The target is the DUF3263 domain-containing protein from Janibacter, possibly a single domain of it.

Target sequence: MSELEEQLLEVWRRWPHDQQRGRRVAAYKVLGLTEVRALQIVNGLLTDPAAWGHDPVTVARLRRLRDSRVRRAG

Starting binder sequence: SMEERLKKVEEIIDKAGDEKAKEVFKKIKELYENAKKEGKISKEKAKIVYSLIKKLQALVEKKLEGENLEEVVLTLIDIQYIVENFIEN

Modelled complex:
């Protein structure tokens, strides 16, 4: 798993809440990523065994956030 | 609901005034709705959906920002996830 991918997981570990989006976007910028690229990369990590092995708590949280967004009755 | 999210995304894209983005989103919505209605989608059509989603994300990145951009991007990511669950084997 790349250093960039580890740093993106750390961004979500530190600032997981909706109201913390500004902090995440600022962190993406420091990493040289647009928000679109960061979200695309993070989405790929949700099915990556290396990401699960590295930080299962954060991956599980991100999966729950996705499942919540996908759930029909919000 | 996904229906409410699709409506919100359509409104966001319409306000941005990008005709190509509107066209691409319409195609994505049609393929998604057909897959949902039939409970299945071919692997080939799912690849088309993925390609259209990447194209739309690139288009809206130039026109949208902030919460509107995040809403559109996350909705598209979630559509991709849902469509993948309908892929025929």
């Amino acid at each position: 798993m790349s250093e960039l991918e580890e740093q993106l997981l750390e961004v979500w570990r530190r600032w997981p809440h909706d109201q913390q989006r500004g902090r995440r976007v600022a962190a993406y910028k420091v990493l040289g990523l647009t928000e679109v690229r960061a979200l695309q990369i993070v989405n790929g990590l949700l099915t990556d065994p290396a990401a699960w092995g590295h930080d299962p708590v954060t991956v599980a949280r991100l999966r729950r956030l996705r499942d919540s967004r996908v759930r029909r009755a919000g | 609901s996904m229906e409410e999210r699709l409506k919100k995304v359509e409104e966001i894209i319409d306000k941005a005034g990008d005709e190509k983005a509107k066209e691409v989103f319409k195609k994505i919505k049609e393929l998604y709705e057909n897959a949902k209605k039939e409970g299945k989608i071919s692997k080939e059509k799912a690849k088309i959906v993925y390609s259209l989603i990447k194209k739309l994300q690139a288009l809206v990145e130039k026109k949208l920002e902030g919460e509107n951009l995040e809403e559109v991007v996350l909705t598209l990511i979630d559509i991709q996830y849902i469509v993948e669950n309908f892929i025929e084997n």

All structures and binding effects described here are computed, and however plausible, none has been measured.

## Round 1

Ser1Met + Gln57Glu + Leu74Glu + Asn85Lys is far inferior to the starting sequence by the score, and the model cannot place it reliably. In the parent sequence, Gln57 hydrogen-bonds to target Gln40, and Leu74 rests against target Leu39 and Arg69. Charging that leucine may be costly, but four simultaneous changes obscure the cause.

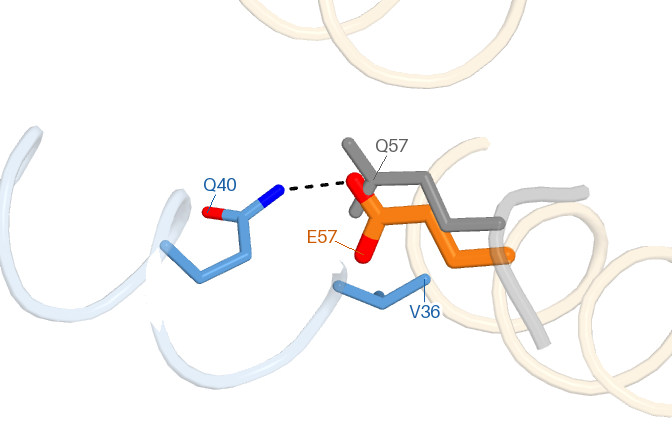
Gln57Glu near target Val36 and Gln40, with the old side chain gray, the new one orange and target residues blue. Only one of the repeated predictions is pictured each time, with dashes for its possible hydrogen bonds; the text goes by what most predictions agree on, which may be fewer bonds.

## Round 2

Val49Ile + Gln57Glu is more likely to bind, by the model, and becomes the parent sequence. Position 49 makes no lasting target contact. Glu57, in helix 3, keeps the hydrogen bond to target Gln40 and now nestles against it and Val36, while binder Ile77 and Gln80 also engage Gln40. A closer fit around this target amide may explain the gain.

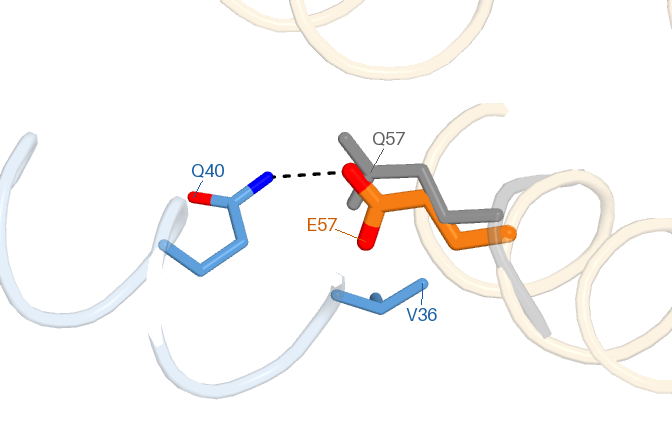
Gln57Glu beside target Val36 and Gln40.

## Round 3

Glu70Tyr + Tyr81Glu is much less likely to bind, by the model, and yields no dependable complex. Both positions lie in helix 4. The changes remove Glu70's salt bridges to target Arg21 and Arg24, along with the ring that lay against target Arg66 and Val70, plausibly loosening both ends of the helix.

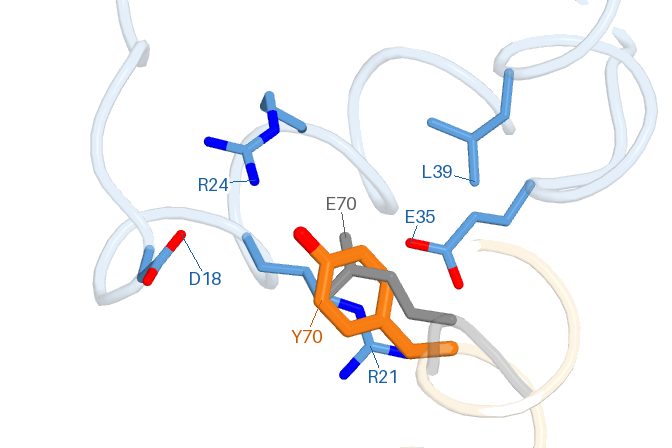
Glu70Tyr among target Asp18, Arg21, Arg24, Glu35 and Leu39.

## Round 4

By the score, Glu57Tyr + Tyr81Val is greatly inferior, and its position on the target is uncertain. Tyrosine may be too bulky for Glu57's place beside target Gln40, and valine too short to span target Arg66 and Val70.

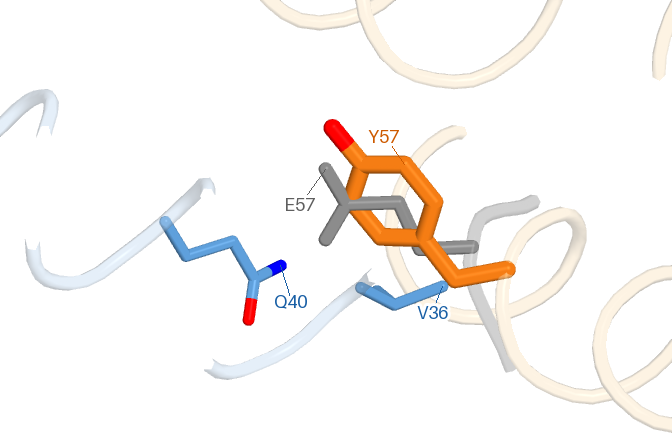
Glu57Tyr near target Val36 and Gln40.

## Round 5

Glu33Lys + Leu74Glu + Ile77Phe + Gln80Glu proves far inferior by the score. Position 33 stays clear of the target, and positions 74 and 77 keep their neighbours. However, Glu80 loses the hydrogen bond to target Gln40, and binder Glu57 no longer lies snugly against Gln40 and Val36. The larger ring at 77 may disturb this cluster.

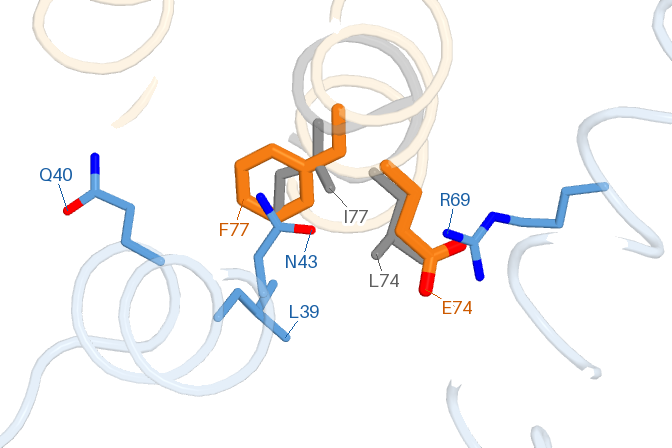
Ile77Phe and Leu74Glu with target Leu39, Gln40, Asn43 and Arg69.

## Round 6

Ile77Leu + Ile82Val is superior by the score, and both changes are carried forward. Leu77 retains target Leu39 and Asn43 but releases Gln40, while Val82 still meets target Val70. Binder Arg5 settles against target Arg69, although Glu57 loses some packing and Glu70 its salt bridge to target Arg21. These contacts do not readily explain the gain.

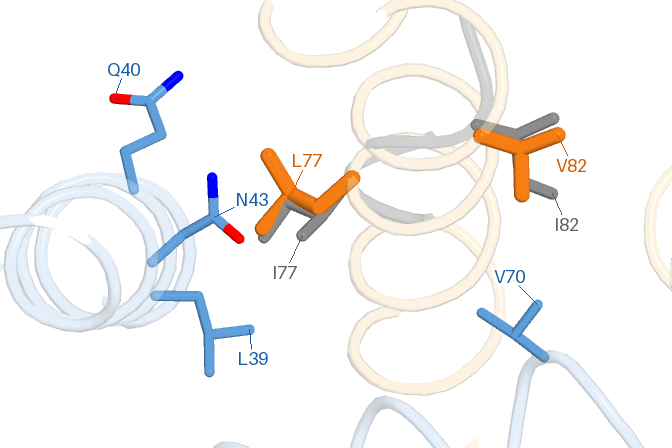
Ile77Leu and Ile82Val with target Leu39, Gln40, Asn43 and Val70.

## Round 7

The model rates Glu57Ala + Glu61Lys + Glu70Lys + Asp78Glu far less likely to bind and finds no convincing arrangement. In the parent sequence, these four acids bond to target Gln40, Thr34, Arg24 and Arg69, respectively. Two charge reversals facing an arginine-rich surface probably introduce repulsion.

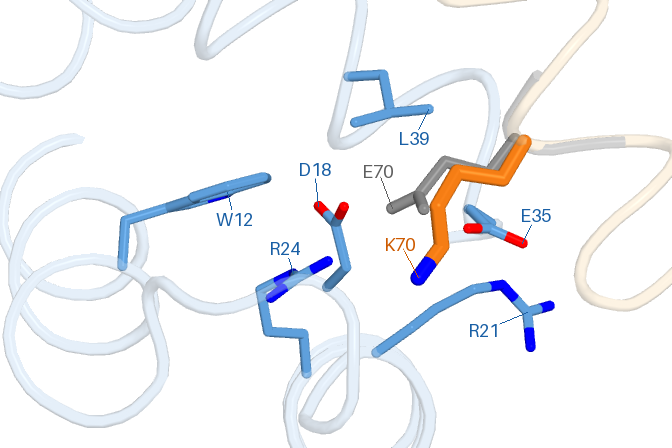
Glu70Lys, overlaid on the parent's pose, near target Arg21, Arg24 and Glu35.

## Round 8

Glu57Asn + Glu70Pro is inferior by a wide margin in the score. The shorter Asn57 touches target Val36 but drops the hydrogen bond to Gln40. Pro70 contacts target Arg21 and Glu35 yet cannot pair with Arg24, and binder Val82 parts from target Val70.

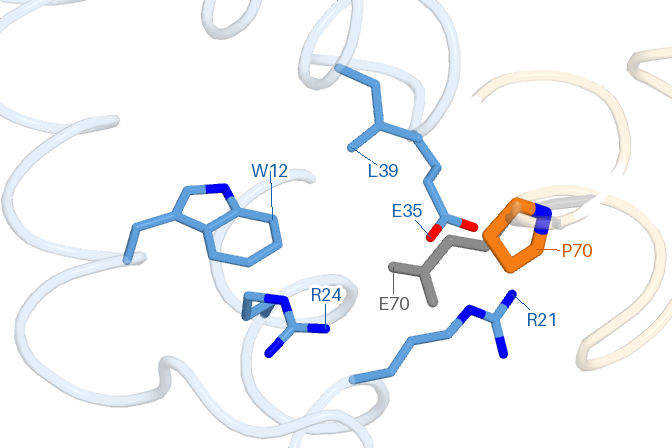
Glu70Pro beside target Arg21, Arg24 and Glu35.

## Round 9

With Ala21Ile + Asn34Lys + Glu67Val + Ile87Ala, binding is more likely, by the model, and this becomes the parent sequence. Only position 67, in the loop before helix 4, reaches the target. Glu67 merely grazed target Arg21, whereas Val67 takes over binder Gly66's backbone hydrogen bond to it. Binder Glu70 gains target Leu39, and Val73 replaces Leu69 against target Val36. The loop may seat better, though the other three changes could contribute indirectly.

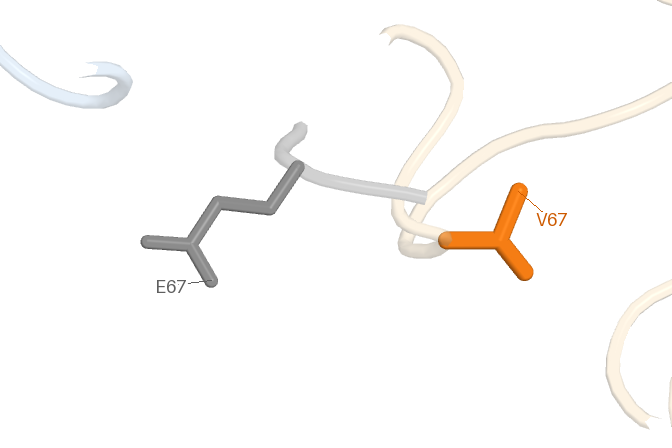
Glu67Val, with the old binder overlaid on the new pose and no target residue near enough to draw.

## Round 10

Glu70Trp + Leu74Gln leaves the design much less likely to bind, by the model. Gln74 still adjoins target Arg69. Trp70 spreads over target Asp18, Arg21, Glu35 and Leu39 but forfeits the Arg24 salt bridge, and binder Glu61 loses its packing against target Thr34. The added bulk apparently does not compensate.

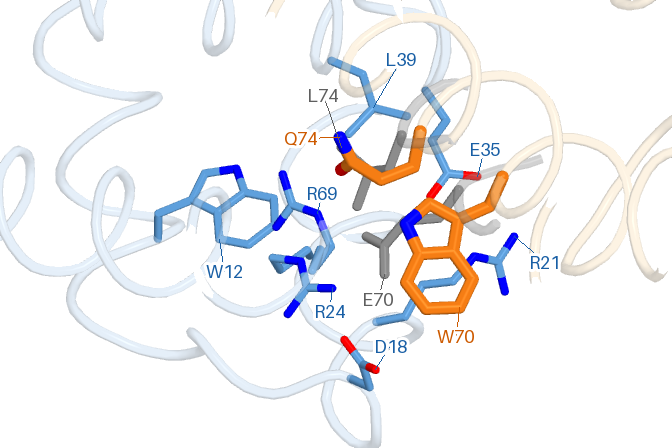
Glu70Trp and Leu74Gln with target Asp18, Arg21, Arg24, Glu35, Leu39 and Arg69.

## Round 11

The score ranks Glu70Asp + Val82Ala as far inferior. Asp70 preserves the salt bridge to target Arg24 but no longer reaches Leu39, and Ala82 scarcely meets target Val70. Both side chains are shorter, so length may matter even when charge is conserved.

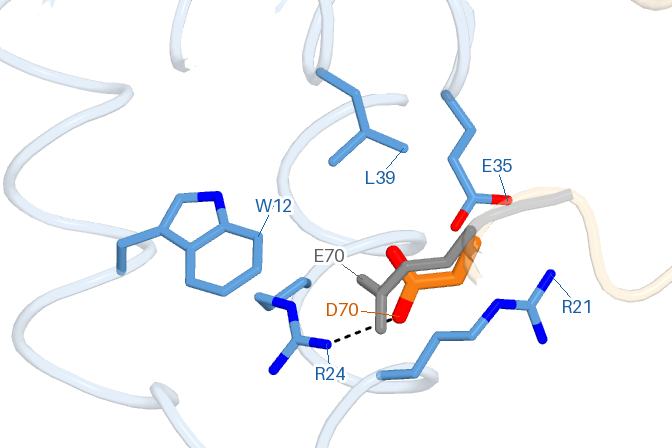
Glu70Asp near target Arg21, Arg24, Glu35 and Leu39.

## Round 12

Arg5Met + Glu61Leu + Leu74Ile + Asp78Glu is far less likely to bind, by the model, with no trustworthy placement. Leucine cannot reproduce Glu61's hydrogen bond to target Thr34. The other three changes all alter neighbours of target Arg69, including its salt-bridge partner Asp78, so either site could be responsible.

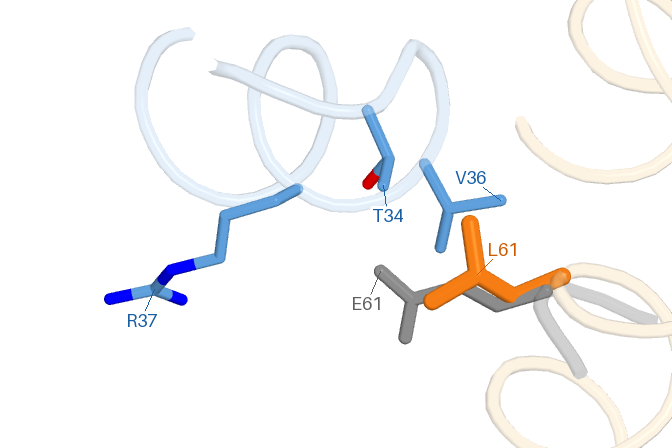
Glu61Leu, overlaid on the parent's pose, near target Thr34, Val36 and Arg37.

## Round 13

Ser1Trp + Leu69Trp + Leu77Asp + Val82Leu comes out greatly inferior by the score. Trp1 gains contacts with target Arg72 and Ala73, Trp69 meets target Val36, and positions 77 and 82 keep their partners. The contacts offer little explanation, although burying Asp77's charge beside target Asn43 could be costly.

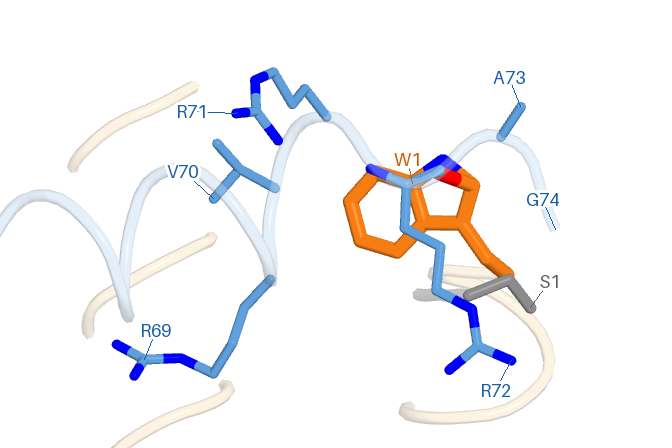
Ser1Trp beside target residues Arg69 to Gly74.

## Round 14

Ser1Thr + Leu77Ile is less likely to bind, by the model. Thr1 leaves the target's tail, and Ile77 touches target Leu39 as well as Asn43. The binder shifts, bringing its Lys20 to target Val36 and Ser51 to target Ala73, while Glu57 and Glu61 lose their hydrogen bonds. Together with round 6, this suggests a preference for leucine at 77, though neither round isolates it.

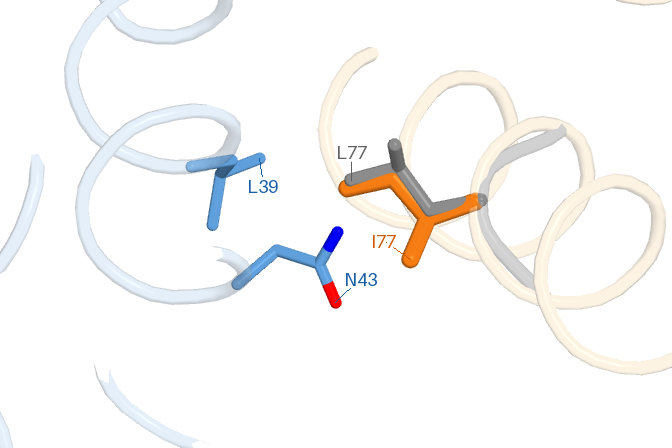
Leu77Ile beside target Leu39 and Asn43.

## Round 15

By the model, Ser1Gln + Glu70Thr is much less likely to bind. Gln1 has no stable partner, and Thr70 trades the salt bridge with target Arg24 for hydrogen bonds to Arg21 and Glu35. The binder again shifts and breaks the hydrogen bonds from Glu57 and Glu61.

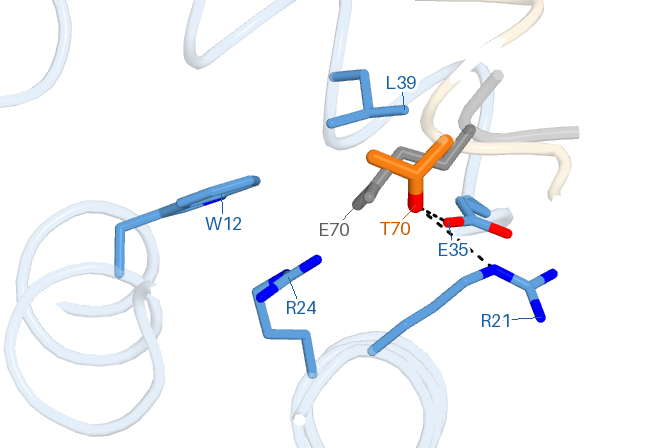
Glu70Thr near target Arg21, Arg24, Glu35 and Leu39.

## Round 16

Leu69Val + Glu70Met is far inferior by the score. Position 69 remains at the fringe of the interface. Met70 preserves contact with target Arg21 and Leu39 but lacks the charge for Arg24, and a similar shift follows. Nonpolar contact alone seems insufficient here.

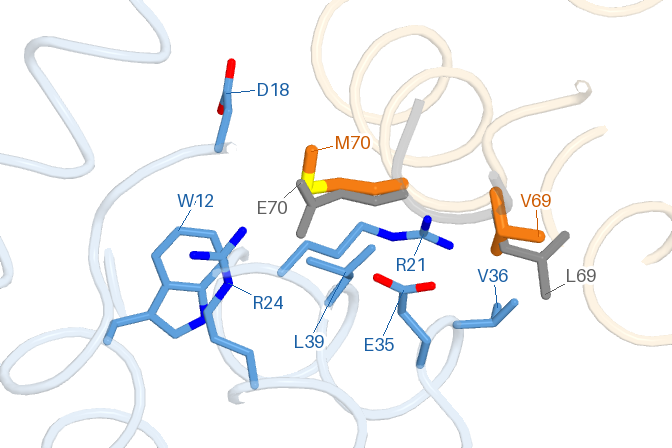
Glu70Met and Leu69Val with target Arg21, Arg24, Glu35, Val36 and Leu39.

## Round 17

For Glu61Phe + Tyr81Trp, the model makes binding much less likely. Phe61 still covers target Thr34 and Val36, and Trp81 lies against target Arg66 and Val70. Gone are the hydrogen bonds from Glu61 to Thr34 and from Tyr81 to target Arg66 and Asp67, suggesting that polar tips matter alongside shape.

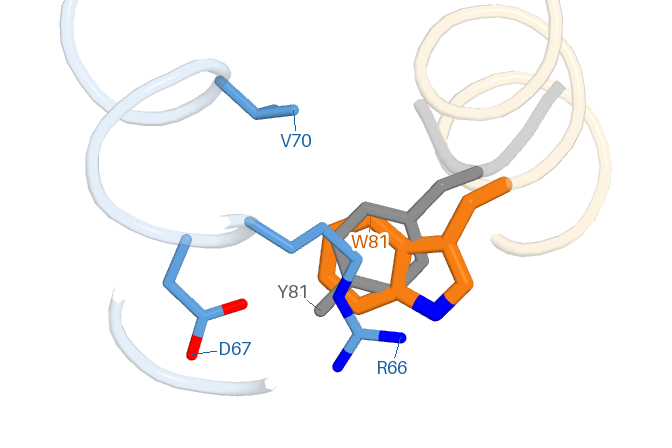
Tyr81Trp beside target Arg66, Asp67 and Val70.

## Round 18

Ser1Phe + Glu70Tyr is inferior by the score. Phe1 leans on target Arg72, while Tyr70 hydrogen-bonds to target Asp18 and contacts Arg21, Glu35 and Leu39. These gains may partly offset the lost Arg24 salt bridge. The decline is milder than in round 3, where Tyr81 was also replaced, although the parent sequences differ.

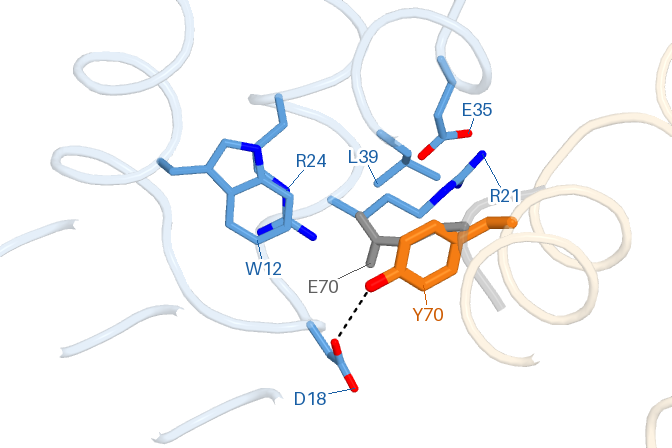
Glu70Tyr among target Asp18, Arg21, Arg24, Glu35 and Leu39.

## Round 19

Leu77Glu + Val82Ile is far less likely to bind, by the model, and gives no reliable complex. Ile82 was accommodated against target Val70 in earlier parent sequences, so suspicion falls on the charge replacing Leu77 beside target Asn43.

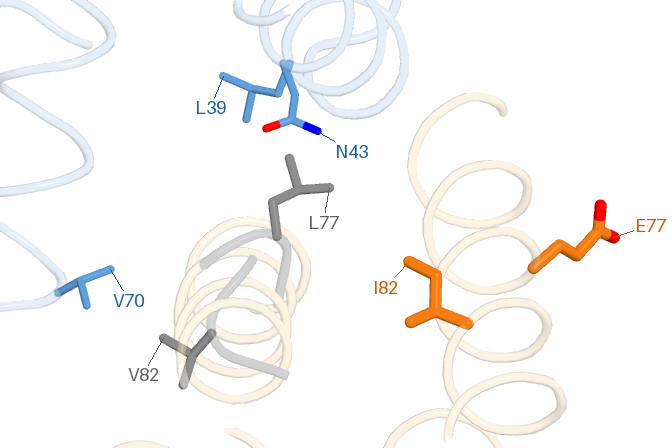
Val82Ile and Leu77Glu, overlaid on the parent's pose, with target Leu39, Asn43 and Val70.

## The resulting design

The best design comes from round 9 and carries Ala21Ile + Asn34Lys + Val49Ile + Gln57Glu + Glu67Val + Ile77Leu + Ile82Val + Ile87Ala. It is far superior to the start by the score, and its interface is predicted with confidence.

Final binder sequence: SMEERLKKVEEIIDKAGDEKIKEVFKKIKELYEKAKKEGKISKEKAKIIYSLIKKLEALVEKKLEGVNLEEVVLTLLDIQYVVENFAEN

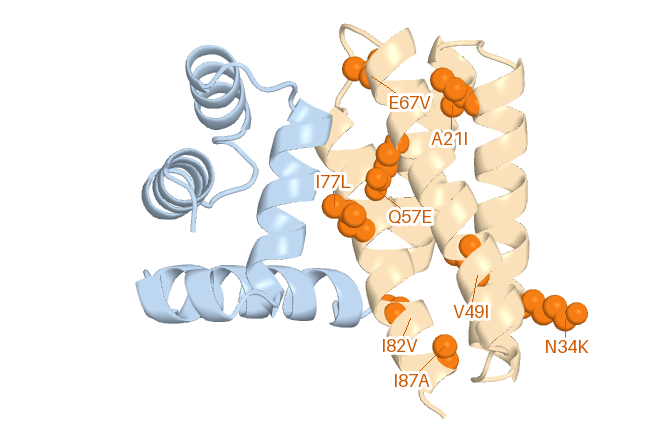
The final complex, with the target pale blue, the binder pale orange and side chains differing from the start as orange spheres.

Because changes always came in groups, the preferences at individual positions are inferences. The predictions favor a binder whose helix 4 presents moderately sized aliphatic side chains: Val73 to target Val36 and Leu39, Leu74 to Arg69, Leu77 to Asn43 and Val82 to Val70. Polar anchors surround them. Binder Glu70 offers both the charge for target Arg24 and the length for Leu39, Asp78 pairs with target Arg69, and Tyr81 supplies a ring and hydroxyl for target Arg66 and Asp67. From helix 3, Glu57 and Glu61 hydrogen-bond to target Gln40 and Thr34, while the binder's loop backbone holds target Arg21.

The predictions disfavor acids at binder positions 74 and 77, lysines at 61 and 70, shortening Glu70, and exchanging the polar anchors for side chains that add bulk but lose the original bonds.